# Mutating a three-helix minibinder against the ribosome-associated protein from Paucidesulfovibrio

The target is the ribosome-associated protein from Paucidesulfovibrio, or possibly one domain of it. The binder is a 77-residue minibinder.

Target sequence: MDDTLFSKSRSQKKRDSKELQAMGEQLAALTREELRPLDLPVDLLTALDELRTLSKHEAKRRQAQFVGKLMRGIDPEPIRDFLSSRGQAKAEADSAFHEVERLREKLLQGEDAPLDAFFDAHPQADRQHLRQLVRNARLELAKGKPPKNSRALFRALRETMQNQD

Starting design: MTREEAIALIDELVERYRELAAGEVDEEVSEEASRVGYEANMAARRNGLDVEEVRRALQDANRKIMRKLDELIERLR

Predicted complex (target, then binder):
């Protein structure tokens, strides 16, 4: 593969160096096991371990600069792609969680239409079971009881979304 | 378990569900019915049986339970 597609100015190389240090700090937030797919050099992994364990501000700053220096010796593209796809997966998971929570809230308020829309989007859903869980949760709420069925409803909705068919 | 054993278990669970639906429905009865219905569906799925047949077998009893629950919830308002 020809790697000469882009020529960079001195000012661009300086910005790239700051990006490498930032990437190194992101990698230090991950464990060795989480970093395994990247197949990083041992000296970089050791430096990341040290950065991860340091607590003093001055020492941490110096170690982060050292990590950034080591990162100049490797191709940053696989690291950038790895970090990007982890961020996307987390954002998607957070969005799904909030969607289920909002749906449950509407169902507990007495709205049935949101559940019908959910069934249209998830034909694999156990409609009878979910409809009954909604009533059980509404009943416990009306009696002021602990939210046992409300939590069961959340889990069932979440599991239905996770079980694609 | 064998296919015949799974069918017998499902028949028992369906009959239990119908019994719960026929009596007075309170919070405990509804929770038991939900568990029994879920168990019948899972037994069918795990043994390669038609989950839609179980759903149809439970349909009338499920409608009775749902109606009784809606009435109970309305009285508590």
């Amino acid at each position: 593969m020809d790697d000469t597609l882009f020529s960079k100015s001195r000012s661009q190389k300086k910005r790239d160096s700051k990006e490498l240090q930032a990437m190194g700090e992101q990698l230090a937030a991950l464990t060795r096991e989480e970093l395994r797919p990247l197949d990083l050099p041992v000296d970089l992994l050791t430096a990341l371990d040290e950065l991860r364990t340091l607590s003093k501000h001055e020492a941490k700053r110096r170690q982060a600069q050292f990590v950034g220096k080591l990162m100049r010796g490797i191709d940053p593209e696989p690291i950038r792609d790895f970090l990007s796809s982890r961020g996307q997966a987390k954002a998607e998971a957070d969005s799904a969680f909030h969607e289920v929570e909002r749906l449950r809230e509407k169902l507990l308020q007495g709205e049935d239409a949101p559940l019908d829309a959910f069934f249209d989007a998830h034909p694999q859903a156990d409609r009878q079971h979910l409809r009954q869980l909604v009533r059980n949760a509404r009943l416990e709420l009306a009696k002021g009881k602990p939210p046992k069925n409300s939590r069961a409803l959340f889990r069932a909705l979440r599991e239905t979304m996770q079980n694609q068919d | 378990m064998t296919r015949e054993e799974a069918i017998a278990l499902i028949d028992e669970l369906v009959e239990r569900y119908r019994e719960l639906a026929a009596g007075e429905v309170d919070e405990e009865v509804s929770e038991e019915a939900s568990r029994v219905g879920y168990e019948a569906n899972m037994a069918a799925r795990r043994n390669g049986l038609d989950v839609e047949e179980v759903r149809r077998a439970l349909q009338d009893a499920n409608r009775k339970i749902m109606r009784k629950l809606d009435e109970l919830i309305e009285r508590l308002r």

All structures and binding outcomes here are computed; nothing has been measured.

In the modelled complex, helices 2 and 3 of the binder do most of the work, lying against target helices between Q128 and N149. Helix 3 supplies a greasy stripe: M66 rests on Q132 and R135, L69 on R135, L72 on L139, I73 on R135, R138 and L139, and L76 on A142 and K143. Helix 2 is more polar. Its E27 and E31 form salt bridges with K145 and K148, while S30, S34 and N41 hydrogen-bond to the target. D70 on helix 3 pairs with R135, and Y17 on helix 1 reaches Q132. The starting design is the first template, and each mutant is compared with the template current at that point.

## L69W

Replacing L69 with tryptophan is predicted to weaken binding greatly, so the template stays as it is. L69 sits mid-stripe on helix 3, against the target's R135. With W69 the model finds no placement of the binder it trusts, so there are no new contacts to read. The likeliest problem is size: tryptophan is much bulkier than leucine.

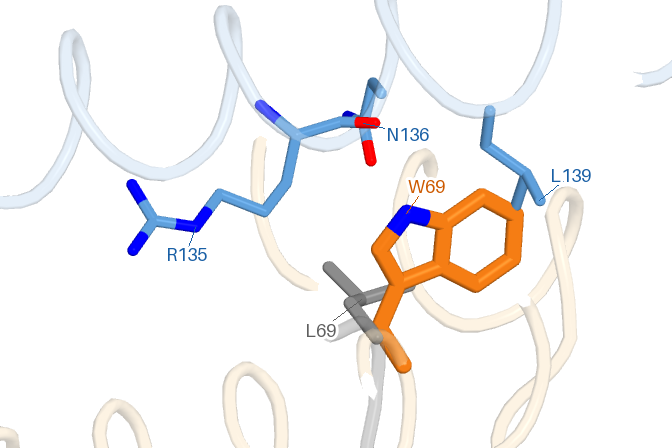
L69W laid onto the earlier design's pose, with the old side chain in gray, the new one in orange and the target's R135, N136 and L139 in blue. Each close-up shows one of several predicted models, with close polar atoms joined by dashes; only those that persist from model to model count as bonds in the text.

## I65L

This replacement ranks better, and I65L joins the template. Position 65 is on helix 3, at the edge of the interface, where isoleucine only grazes the target's Q132. Leucine does the same, and no other contact changes. The two side chains are equally greasy and equal in size, differing only in shape, so the contacts do not explain the gain.

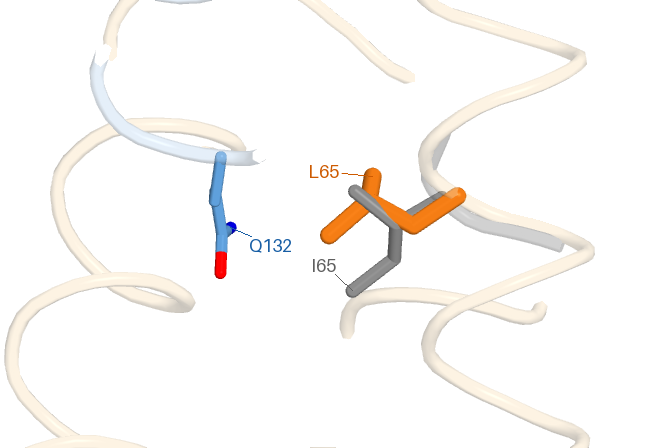
Close-up of I65L beside the target's Q132.

## M66K

Putting lysine at position 66 is expected to hurt binding badly, and the template is kept. M66 lies in the helix 3 stripe, covering the target's Q132 and R135. The model cannot settle on a pose for K66. Lysine gives up a greasy contact and brings a positive charge close to R135, which is also positive; either could contribute.

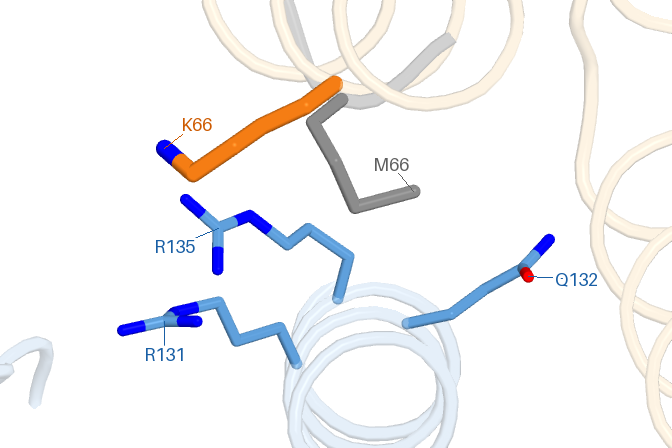
M66K laid onto the earlier design's pose, near the target's R131, Q132 and R135.

## K64R

Swapping K64 for arginine is computed to be neutral, and the template does not change. This helix 3 residue has no lasting contact with the target before or after. The positive charge is also preserved, so there is little reason to expect a shift.

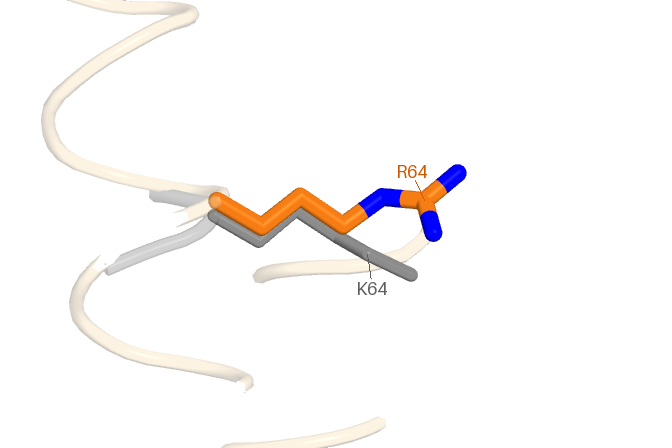
Close-up of K64R, with no target residue near enough to be drawn.

## L72F

L72F is computed to be strongly unfavorable and is not carried forward. L72 sits on the target's L139, and F72 still does. The changes are around it: I73 loses its contact with R138 and L76 loses A142, though E27 gains a salt bridge with K143. A plausible reading is that the larger ring disturbs its greasy neighbors on helix 3.

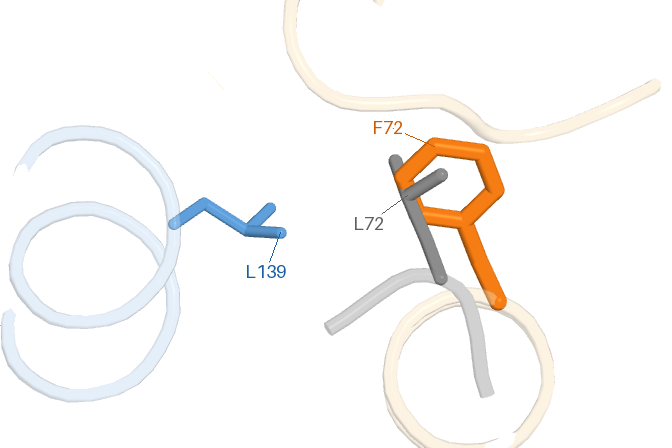
Close-up of L72F at the target's L139.

## N62D

Aspartate at position 62 ranks far worse than the template, which stays in place. N62 is on helix 3, resting on the target's Q128. D62 keeps that contact and even adds a hydrogen bond to Q132. Meanwhile helix 2 loses contacts: E31 with N149, S34 with Q132 and Y38 with H129. The new negative charge may be poorly tolerated here, but the contacts do not show why the drop is so large.

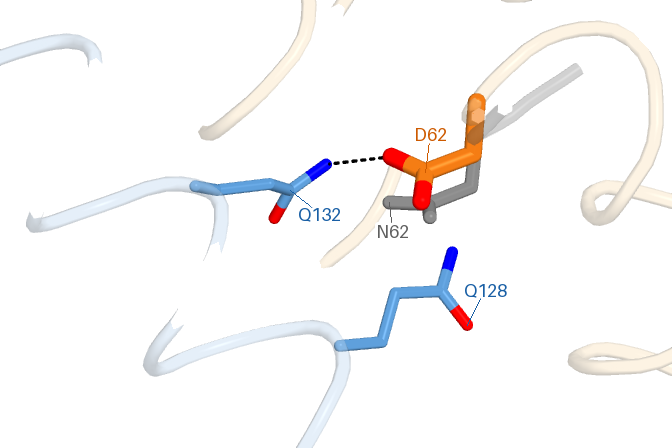
Close-up of N62D with the target's Q128 and Q132.

## N41I

Here the prediction is no real change, so the template is retained. N41, on helix 2, hydrogen-bonds to the target's D126. Isoleucine cannot do that and merely brushes the same residue. R55 on helix 3 now forms a salt bridge with D126, which may make up for the loss.

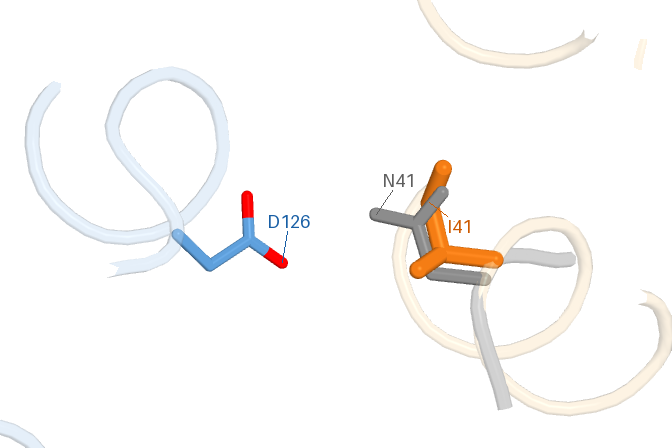
Close-up of N41I near the target's D126.

## Y17F

Removing the hydroxyl of Y17 is predicted to weaken binding, and the template stands. Y17 is the helix 1 residue that hydrogen-bonds to the target's Q132; F17 has only a glancing contact there. S34 and N62 both pick up hydrogen bonds to Q132, while N41 loses its bond to D126. Phenylalanine has no polar group to replace the lost bond, which is the simplest explanation.

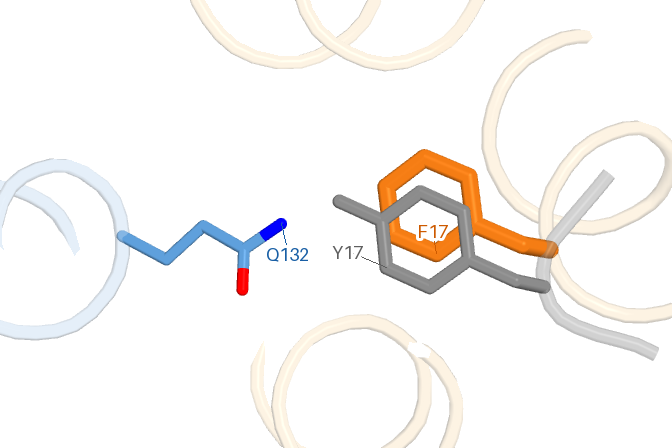
Close-up of Y17F beside the target's Q132.

## S30I

Isoleucine in place of S30 is expected to hurt a great deal, and the template is unchanged. S30 sits on helix 2, where its backbone hydrogen-bonds to the target's Q132 and the residue also bonds to N136. With I30 the model loses any dependable pose. A bulky, greasy side chain probably does not suit a spot where a small polar one faces polar target residues.

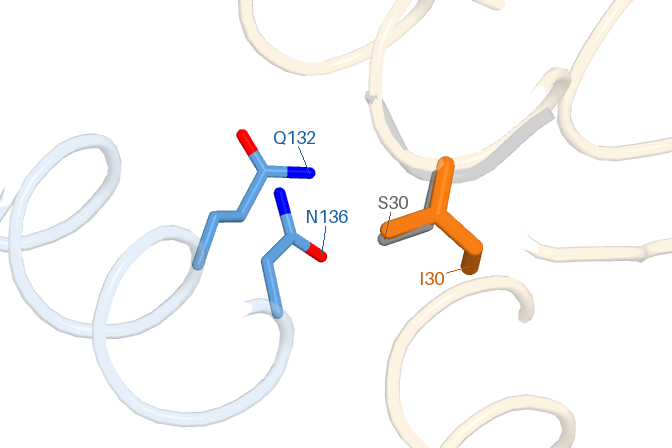
Close-up of S30I with the target's Q132 and N136.

## Y17H

Histidine at position 17 ranks worse than tyrosine, so the template keeps Y17. The hydrogen bond to the target's Q132 disappears and H17 makes no stable contact in its place. N41 also loses its bond to D126. Histidine is polar, yet being polar is evidently not enough in this model. The lost contact with Q132 fits the result for phenylalanine as well.

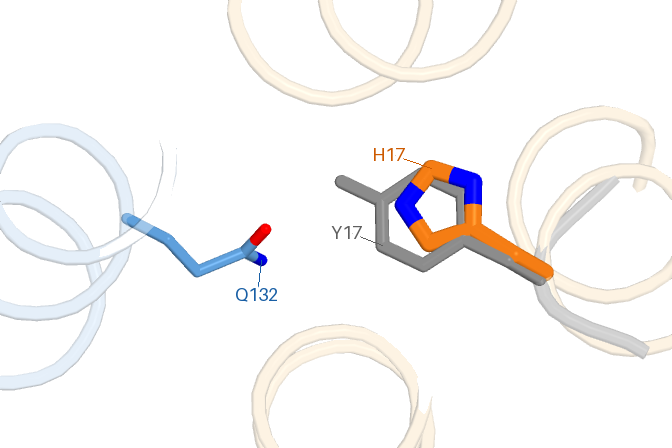
Close-up of Y17H near the target's Q132.

## M66D

Aspartate at position 66 is computed to be very unfavorable, and the template is left alone. M66 still covers the target's Q132 and R135 in the template, whereas D66 yields no believable pose. A negative charge might have been expected to suit R135, so like-charge repulsion cannot be the whole story at this position. Loss of the greasy side chain fits both lysine and aspartate.

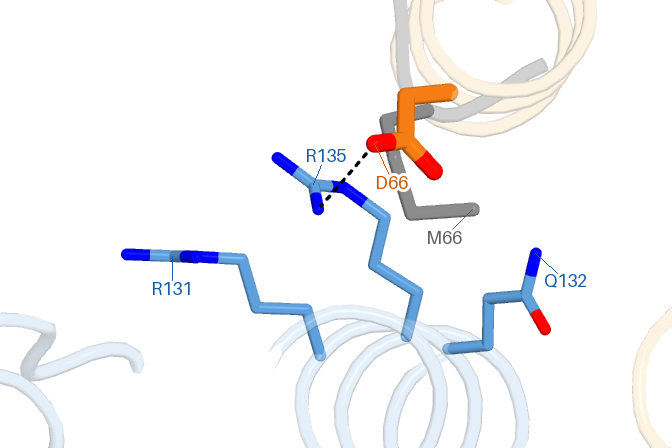
Close-up of M66D with the target's R131, Q132 and R135.

## S30G

Replacing S30 with glycine is predicted to strengthen binding, and G30 enters the template beside L65. Glycine has no side chain, but its backbone hydrogen-bonds to both Q132 and N136 of the target. Nearby, E27 gains a salt bridge with K143 and is no longer close to the like-charged E140, while D70 gains contact with R135. Small size probably matters here, given how badly isoleucine fares.

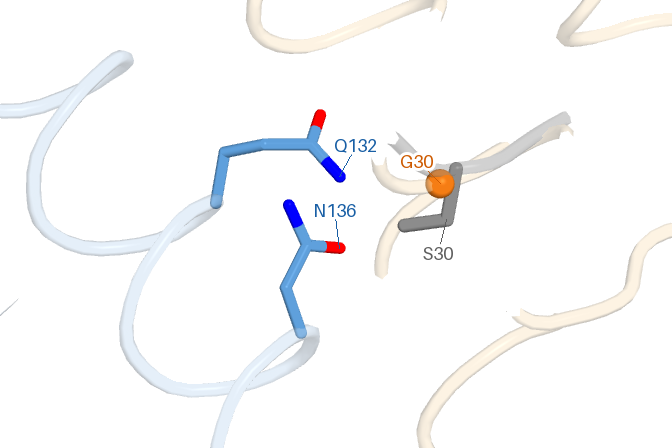
Close-up of S30G with the target's Q132 and N136.

## N62Y

Tyrosine at position 62 is computed to perform about as well as asparagine, so the template does not move. Y62 still rests on the target's Q128. S34 gains a hydrogen bond to N136, and R55 loses its backbone hydrogen bond to Q128. The position seems to accept a large neutral side chain more readily than the charge of aspartate.

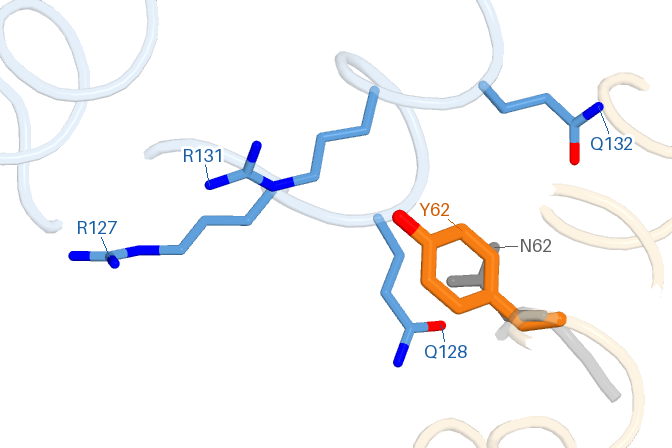
Close-up of N62Y among the target's R127, Q128, R131 and Q132.

## R55F

R55F neither gains nor loses noticeably in the predicted ranking, and the template is kept. R55, near the start of helix 3, touches Q128 and hydrogen-bonds to it through its backbone. F55 keeps both and adds contact with the target's R127, while N41 loses its bond to D126. Since the backbone bond does not depend on the side chain, its survival may help explain the tolerance.

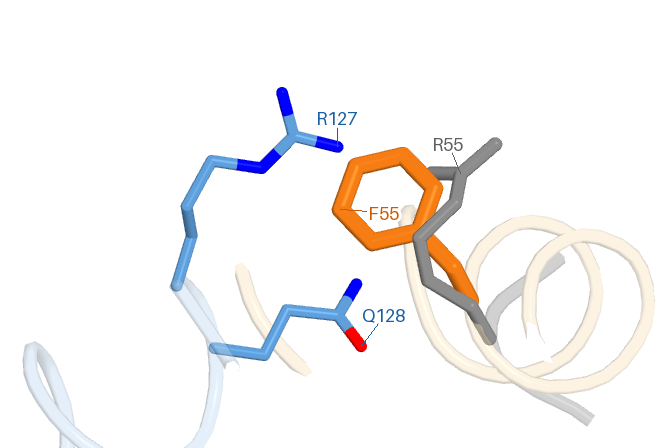
Close-up of R55F with the target's R127 and Q128.

## L58E

Glutamate at position 58 is expected to hurt severely, and the template remains. L58, on helix 3, has only a slight contact with the target's Q128, yet E58 leaves the model without a convincing pose. Trading a greasy side chain for a charged one is a drastic change, but so slight a contact does not account for the size of the loss.

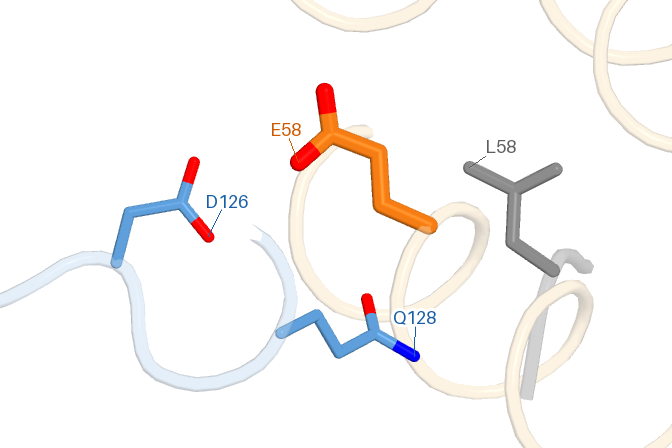
L58E laid onto the earlier design's pose, near the target's D126 and Q128.

## M66K on the current template

Lysine at position 66, now alongside L65 and G30, again ranks far worse, and M66 stays. The methionine's contacts with the target's Q132 and R135 are as before, and K66 once more gives no reliable pose. The two changes already in the template do not make this charge acceptable.

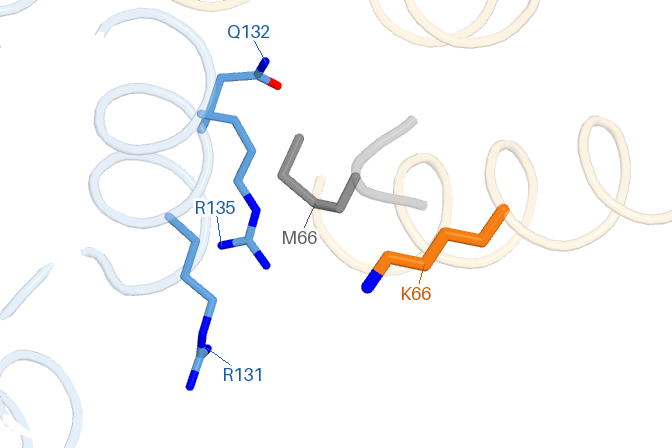
M66K laid onto the earlier design's pose, with the target's R131, Q132 and R135.

## L69F

Phenylalanine at position 69 is predicted to strengthen binding, and it is added to the template. L69 touches the target's R135; F69 touches R135 and L139. A33 gains contact with Q132, S34 a backbone hydrogen bond to H129, and N62 a side-chain bond to the backbone of Q128. In exchange, the bonds from Y17 and G30 to Q132 and from N41 to D126 are lost. The wider greasy contact is a reasonable explanation for the gain.

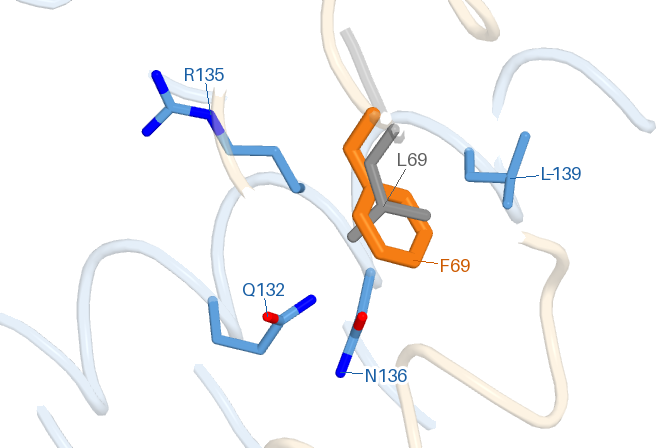
Close-up of L69F with the target's Q132, R135, N136 and L139.

## The final design

The best design carries I65L, S30G and L69F, and is predicted to bind far better than the starting design.

Final design: MTREEAIALIDELVERYRELAAGEVDEEVGEEASRVGYEANMAARRNGLDVEEVRRALQDANRKLMRKFDELIERLR

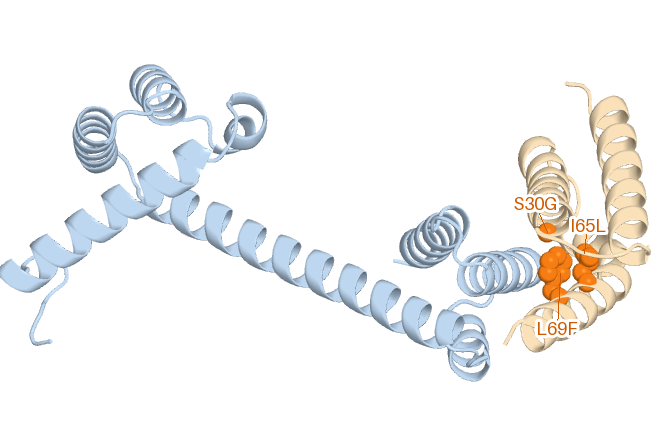
The whole final complex, with the target in pale blue, the binder in pale orange and the side chains that differ from the start as orange spheres.

## What this target wants from a binder

The predictions favor a greasy stripe on helix 3 facing the target's Q132, R135, L139 and A142. Position 66 needs an uncharged, greasy side chain, since lysine and aspartate both fail. Position 69 favors phenylalanine, while tryptophan looks too large, although it was modelled only on the starting design. Position 72 favors leucine over phenylalanine, so a bigger ring is not a general improvement. Leucine is favored at 65 and glutamate disfavored at 58, for reasons the contacts leave open.

On helix 2, position 30 should be small: glycine beats serine, and isoleucine fails. E27 and E31 match the target's lysines K143, K145 and K148, and D70 on helix 3 matches R135. Those acids are sensible to keep, though no mutant probes them directly.

Position 62 accepts asparagine or tyrosine but not aspartate. Positions 41, 55 and 64 are forgiving of the replacements modelled. Tyrosine is favored at 17 over phenylalanine and histidine, with a caveat: the final design no longer shows its bond to Q132, and those replacements were not modelled there. Above all, avoid placing charge within the greasy stripe or bulk at position 30.